The binder covers a patch of strands and neighboring loops on a Deinococcus protein containing a peptidase S24/S26A/S26B/S26C domain. The strands offer aromatic and aliphatic side chains, with charged and polar groups around them. The binder is a nanobody (VHH) that meets this surface with both its framework and its three complementarity-determining regions (CDRs).

Target sequence: MGADATPIYLLRDVAKAERQPDAYAFVAPNPRVQAPPQSLAVFADSNEMTSDQQRSIHEDDIVFLDLADTAADRPNNIYAVEHQGRVHLRRLTPLPSGLAFTADNPTFALNFIPADQARVLGRAYRIVSDQSPTPSTRLSN

Starting binder sequence: QVQLQESGGGLVQAGGSLRLSCAASGSTFGIIIMGWYRQAPGKQREFVAISMFDDTLDAGSVKGRFTISRDNAKNTVYLQMNSLEPEDTAVYYCNVVRKRSFYWGQGTQVTVSA

Modelled complex:
Amino acid sequence: MGADATPIYLLRDVAKAERQPDAYAFVAPNPRVQAPPQSLAVFADSNEMTSDQQRSIHEDDIVFLDLADTAADRPNNIYAVEHQGRVHLRRLTPLPSGLAFTADNPTFALNFIPADQARVLGRAYRIVSDQSPTPSTRLSN
Amino acid sequence: QVQLQESGGGLVQAGGSLRLSCAASGSTFGIIIMGWYRQAPGKQREFVAISMFDDTLDAGSVKGRFTISRDNAKNTVYLQMNSLEPEDTAVYYCNVVRKRSFYWGQGTQVTVSA
């Protein structure tokens, strides 16, 4: 069909074997930024990644995921991960105890997930938010 | 809650034009995506055009013939349909995404006769 639309899902549904999109989004109207072949988008469902930093993710932001990128080998990148039946958006952070998926929001600082206890679903590569004075697509790097 | 009011459908001869409108009312703060989808008899619903903030994306099947536009002050999305073909016959649905909620219009029939 030639369309570059990316399906949107609720975050909790990303790990499910069967899912149907209720809507579509897109990364950009032109090919300047190519979506990875296995892209989908999710809504952030908490403020766990909300911070005063430039790449803050607010509740209800749209986060684009590359589902082929599951190696979790890029520190400081944000990943969708499944842990104990729940899906989270977390930053891969080197800690003294080893790599962990951490929350950016200080309120959740103690809720890190050791990297070997999570199933990596994909890497976040784009964030779209209406929480800035000039809404725009933001990169998660 | 968001309520959607669609209008502008109808019967038109091939080569003609129609303009669809969809006005959103109610709790409209935080609407990021507005769009148009269609479903022909016996087929699955397909996206036609979507607007995300000031940017737009059209499906390849309608590229160049249909133009989506948006009036954010009125929370209204439009679909200008030109050079209509019988294959464009379908029920057209407005869709609005607010936060993590999806809202659908009731649909408006577009019928293109030869």

Residues are numbered sequentially along each chain, not by an antibody scheme. Every structure and effect on binding described here is computed rather than measured. Each design is made from, and compared with, the best one so far, called the parent.

## Design 1: positions 50, 52 and 57

Three binder edits come together: I to V at position 50, M to F at position 52 and L to S at position 57, all in CDR2. The old residues all touch target F26, while I50 also meets target Y24 and A25, M52 meets A25 and V128, and L57 meets D4 and A5.

The design comes out ahead in the prediction and becomes the parent. The binder shifts: V50 lies against target F26, V27 and A28, F52 reaches V27, A28, I62, F64 and V128, and S57 hydrogen-bonds to the target backbone at A3 and A5. Framework Y37 moves its hydrogen bond from the backbone of target Y24 to that of F26. Fuller hydrophobic packing and new polar contacts may both help, but this comparison cannot separate the edits.

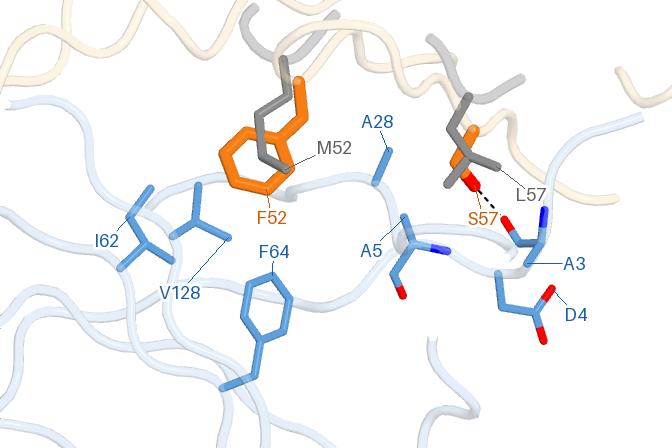
M to F at position 52 and L to S at position 57 near target A3, A5, I62 and F64, with old side chains gray, new ones orange and target residues blue. These views use one predicted model apiece and draw its polar contacts as dashes; only those that persist from model to model count as bonds in the text.

## Design 2: position 55

The edit is D to G at position 55, in CDR2. The aspartate touches target P29, hydrogen-bonds to N30 and forms a salt bridge with R126.

In the prediction, this design falls far behind. It has no reliably modelled placement, so its contacts are unknown. Glycine removes the carboxylate and loosens the backbone, and either could be costly.

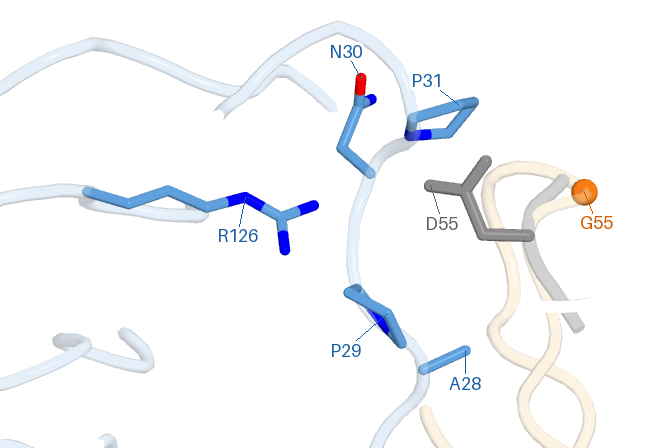
D to G at position 55, overlaid on the parent's pose, near target P29, N30 and R126.

## Design 3: position 53

CDR2 changes from F to N at position 53, where the ring rests against target V128 and P135.

The edit comes out ahead in the prediction and is kept. Asparagine only grazes target P135, S136 and T137, but binder K99 gains a salt bridge with target D130, and binder F102 reaches target L10. Removing the bulky ring may let other parts of the interface settle better.

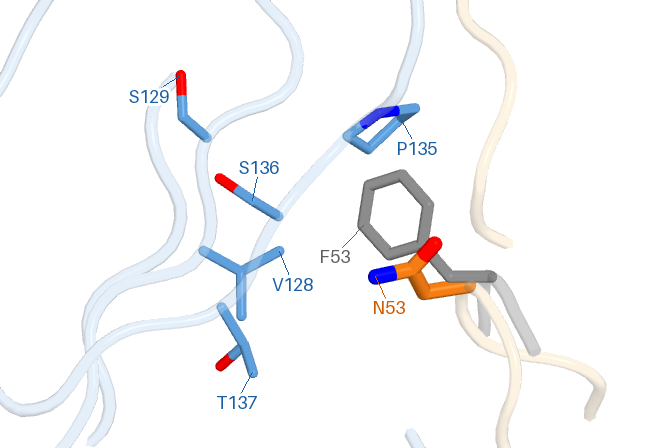
F to N at position 53 near target V128, P135, S136 and T137.

## Design 4: position 97

In CDR3, V to I at position 97 enlarges a side chain that contacts target F43.

The prediction puts this design behind the parent. Isoleucine still meets F43, and binder Y37 gains target A25, but the bridge from binder K99 to target D130 disappears. The extra carbon may nudge the loop without earning a new partner of its own.

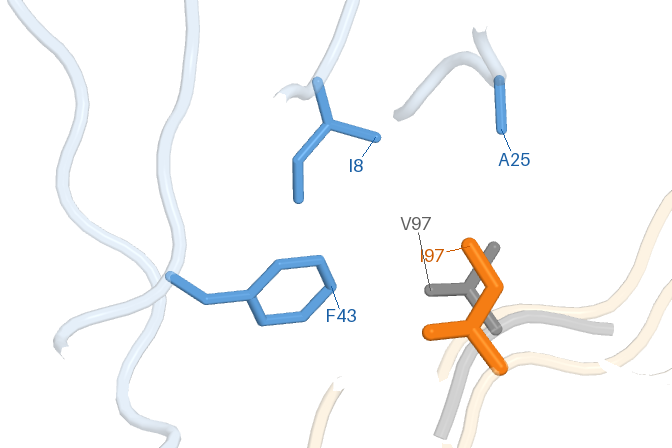
V to I at position 97 near target A25 and F43.

## Design 5: position 52

The edit F to M at position 52 restores the starting residue. The parent's ring touches target V27, A28, I62, F64 and V128.

The reversal comes out behind in the prediction, so F52 stays. Methionine misses I62 and F64, the pose moves, and binder D55 loses target P29 and N30, although binder I32 and S57 gain contacts. This single edit suggests that a broad, rigid ring fills the hydrophobic patch better than a flexible chain.

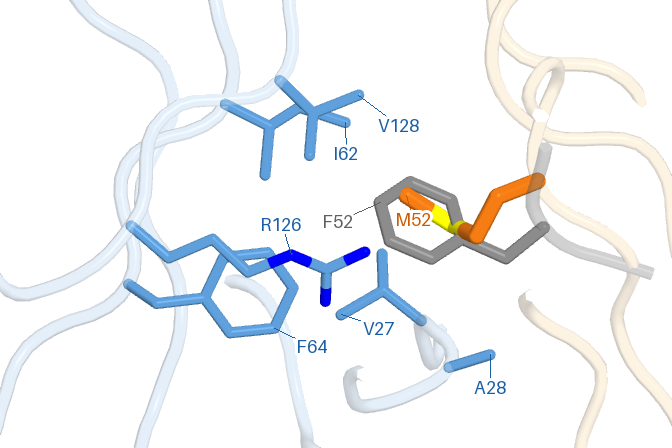
F to M at position 52 near target V27, I62, F64 and V128.

## Design 6: position 102

A hydroxyl is added in CDR3 by F to Y at position 102. The phenylalanine lies against target L10, A23, Y24 and A25.

This design lands behind in the prediction and is dropped. Of those partners, tyrosine keeps only Y24. Its hydroxyl may be awkward to bury here, and no new hydrogen bond compensates.

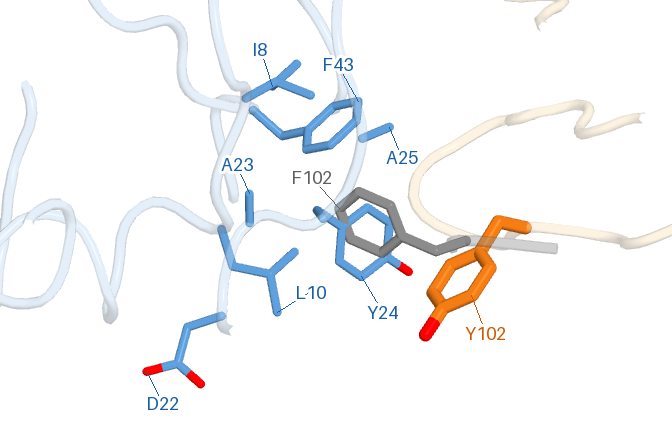
F to Y at position 102 near target L10, A23, Y24 and A25.

## Design 7: position 100

The edit is R to P at position 100, in CDR3. Arginine contacts target L10, F43 and D45 and forms salt bridges with E59 and D60.

Proline comes out far behind in the prediction, with no dependable binding arrangement. It cannot pair with the acids, and its ring restricts the backbone, so lost charge and a distorted loop are both plausible causes.

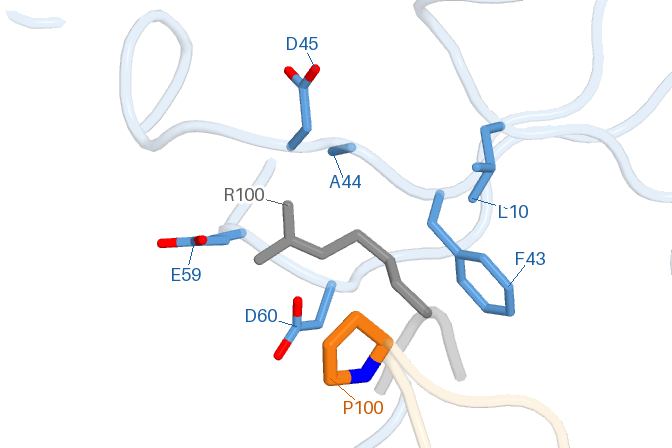
R to P at position 100, with target F43, D45, E59 and D60.

## Design 8: position 55

D to G at position 55 recurs, now in a parent carrying N53. The aspartate again engages target P29, N30 and R126.

The prediction leaves this design far behind too. Glycine merely brushes target A28, supporting the inference that the aspartate's hydrogen bond and salt bridge help anchor CDR2.

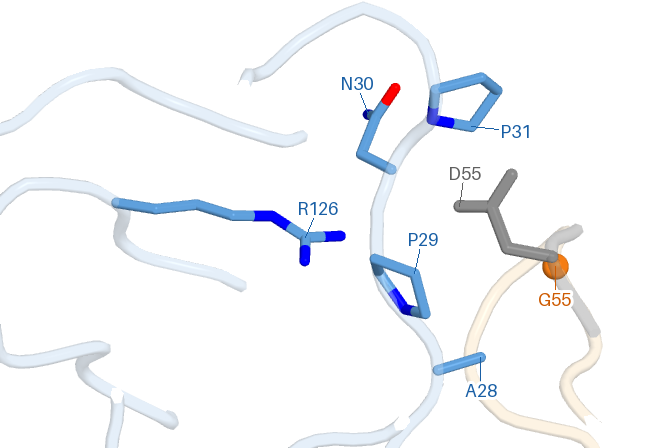
D to G at position 55 near target A28, N30 and R126.

## Design 9: position 102

F to L at position 102 puts a branched aliphatic group in place of the ring touching target L10, A23, Y24 and A25.

Leucine comes out ahead in the prediction and is carried forward. It contacts only Y24, but the backbones of binder L102 and R100 now both hydrogen-bond to that target residue. Binder I32 gains target I62 and binder I33 gains target F43, while K99 loses its bridge to target D130. Tyrosine sheds the same ring contacts, so the likely difference is that the smaller, nonpolar leucine lets the backbone approach Y24.

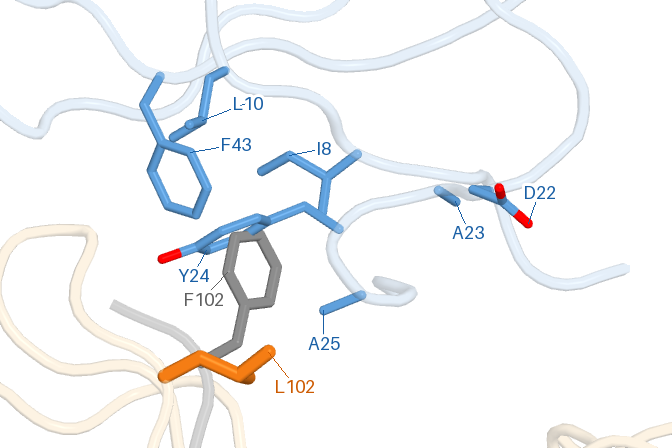
F to L at position 102 near target L10, Y24 and F43.

## Design 10: position 100

The edit is R to Y at position 100. In this parent, arginine touches target F43 and D45, pairs with E59 and D60, and bonds to Y24 through its backbone.

The design finishes far behind in the prediction. Tyrosine keeps the backbone bond and rests against target L10, F43 and D60, but both salt bridges are gone. Aromatic packing apparently cannot replace positive charge beside these acids.

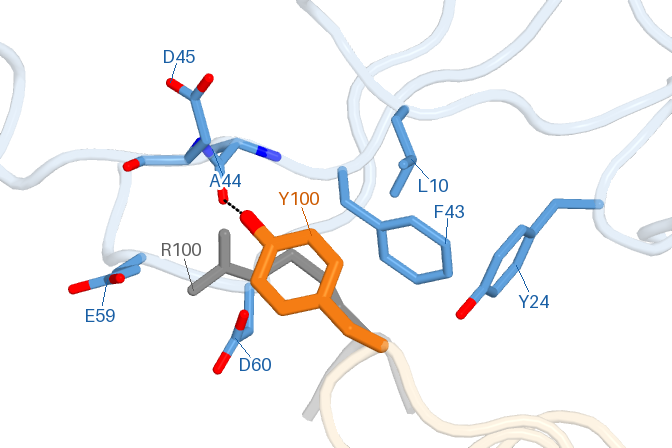
R to Y at position 100 near target F43, E59 and D60.

## Design 11: position 99

K to R at position 99 preserves the charge of a CDR3 residue that only skims target D60.

The two designs come out level in the prediction, and lysine stays. Arginine makes the same marginal contact, so its larger charged group seems to find nothing more to engage.

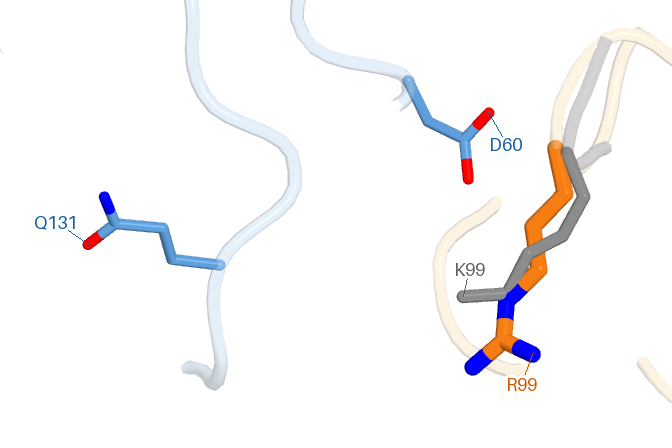
K to R at position 99 near target D60 and Q131.

## Design 12: position 97

V to I at position 97 is now made in the parent carrying L102. Valine still contacts target F43.

This time the prediction is about even, and valine is retained. Isoleucine touches target Y24 as well as F43. This parent has no bridge from binder K99 to target D130 to lose, which may explain why the same edit fares differently.

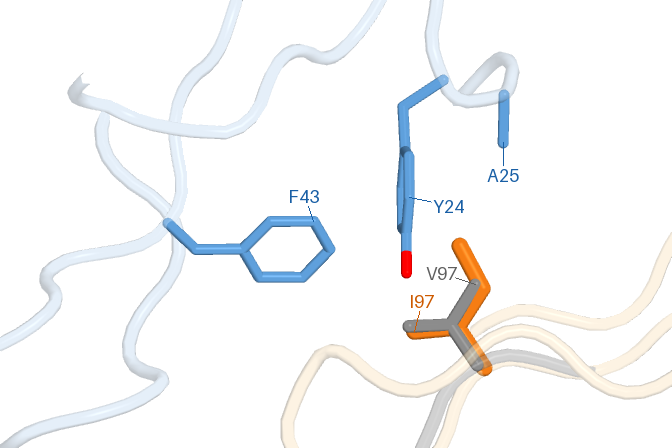
V to I at position 97 near target Y24, A25 and F43.

## Design 13: position 29

In CDR1, F to S at position 29 replaces a ring with no lasting target contact.

The design roughly ties with the parent in the prediction and is not kept. Serine likewise finds no steady partner, and binder I32 loses target I62 without evident cost. Position 29 probably lies outside the working interface.

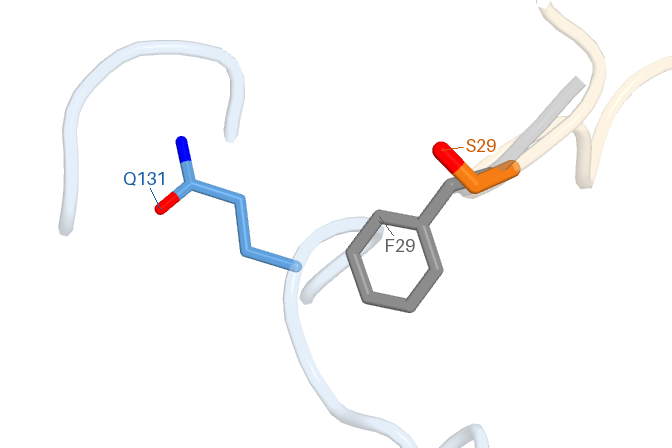
F to S at position 29, with target Q131.

## Design 14: position 30

G to A at position 30 adds a methyl group where CDR1 makes glancing contact with target D130.

The prediction is essentially unchanged, so the parent stands. Alanine grazes target P133 and P135, and binder N53 gains a hydrogen bond to the P135 backbone. Such peripheral contacts may add little because water competes for them.

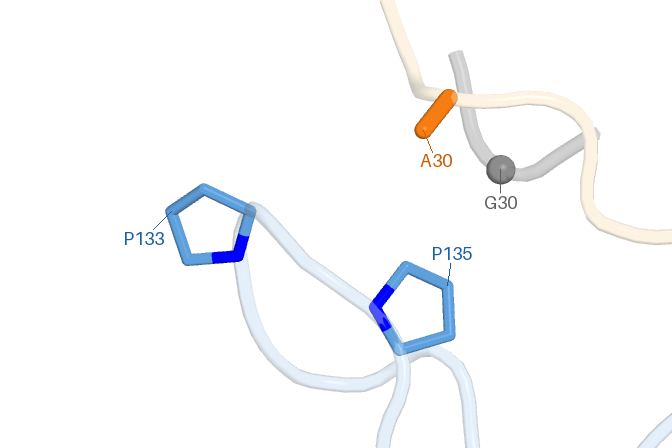
G to A at position 30 near target P133 and P135, with the parent overlaid on the new pose.

## Design 15: position 100

R to H at position 100 shortens the side chain that lies along target F43 and D45 and bridges to E59 and D60.

Histidine comes out behind in the prediction. It retains F43 and the backbone bond to target Y24, and hydrogen-bonds to D60, but forms neither salt bridge. Being short and mostly neutral, it probably replaces only part of what arginine supplies.

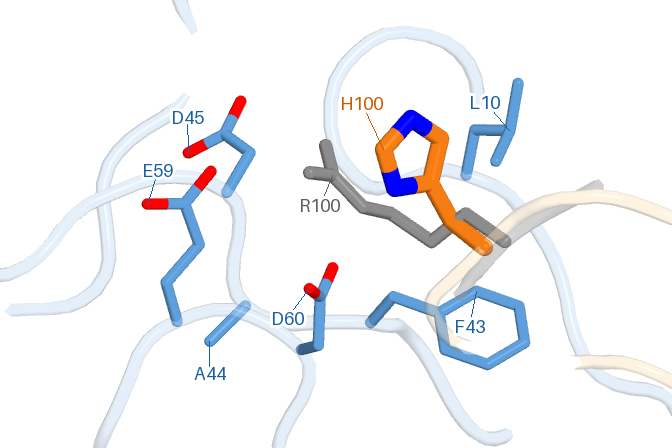
R to H at position 100 near target Y24, F43, E59 and D60.

## Design 16: position 97

With V to L at position 97, the side chain touching target F43 grows and branches farther from the backbone.

The prediction places this design far behind, and no trustworthy pose shows why. Valine and isoleucine both branch at the beta carbon, so shape may matter here more than hydrophobicity alone.

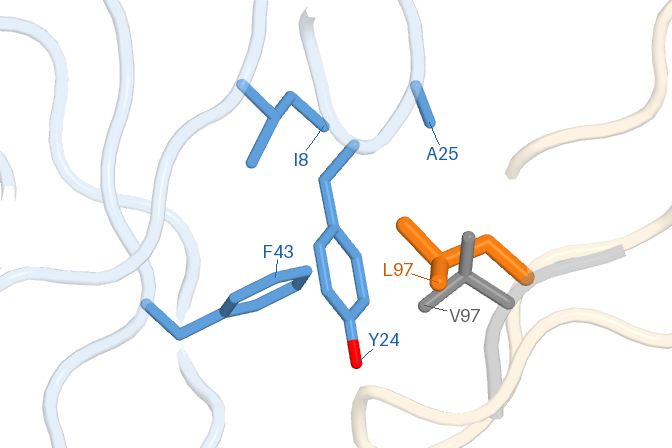
V to L at position 97, with target Y24, A25 and F43.

## What the predictions favor

Design 9 is the best overall, far ahead of the start in the prediction and with a confidently modelled interface. It carries V50, F52, N53, S57 and L102.

Final binder sequence: QVQLQESGGGLVQAGGSLRLSCAASGSTFGIIIMGWYRQAPGKQREFVAVSFNDDTSDAGSVKGRFTISRDNAKNTVYLQMNSLEPEDTAVYYCNVVRKRSLYWGQGTQVTVSA

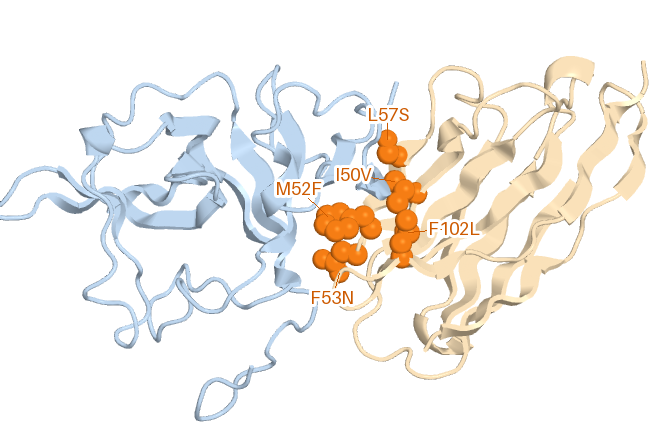
The final complex, with the target pale blue, the binder pale orange and side chains that differ from the start as orange spheres.

The predictions favor a hydrophobic center flanked by charged anchors. Binder F52 supplies an aromatic ring for target I62, F64 and V128, supported by nonpolar contacts from binder I32, I33, F47 and V50. Binder R100 offers a long, positive side chain to target E59 and D60, while binder D55 offers a carboxylate to target R126.

Hydrogen bonds involving backbone complete the modelled fit: binder Y37 to target F26, binder S57 to target A3 and A5, and binder R100 and L102 to target Y24. Compact valine suits binder position 97, and smaller residues than phenylalanine are favored at 53 (asparagine) and 102 (leucine). The edits tried at 29, 30 and 99 make little difference.

For predicted binding, the binder residues to avoid are glycine at 55, proline, tyrosine or histidine at 100, leucine at 97, methionine at 52 and tyrosine at 102.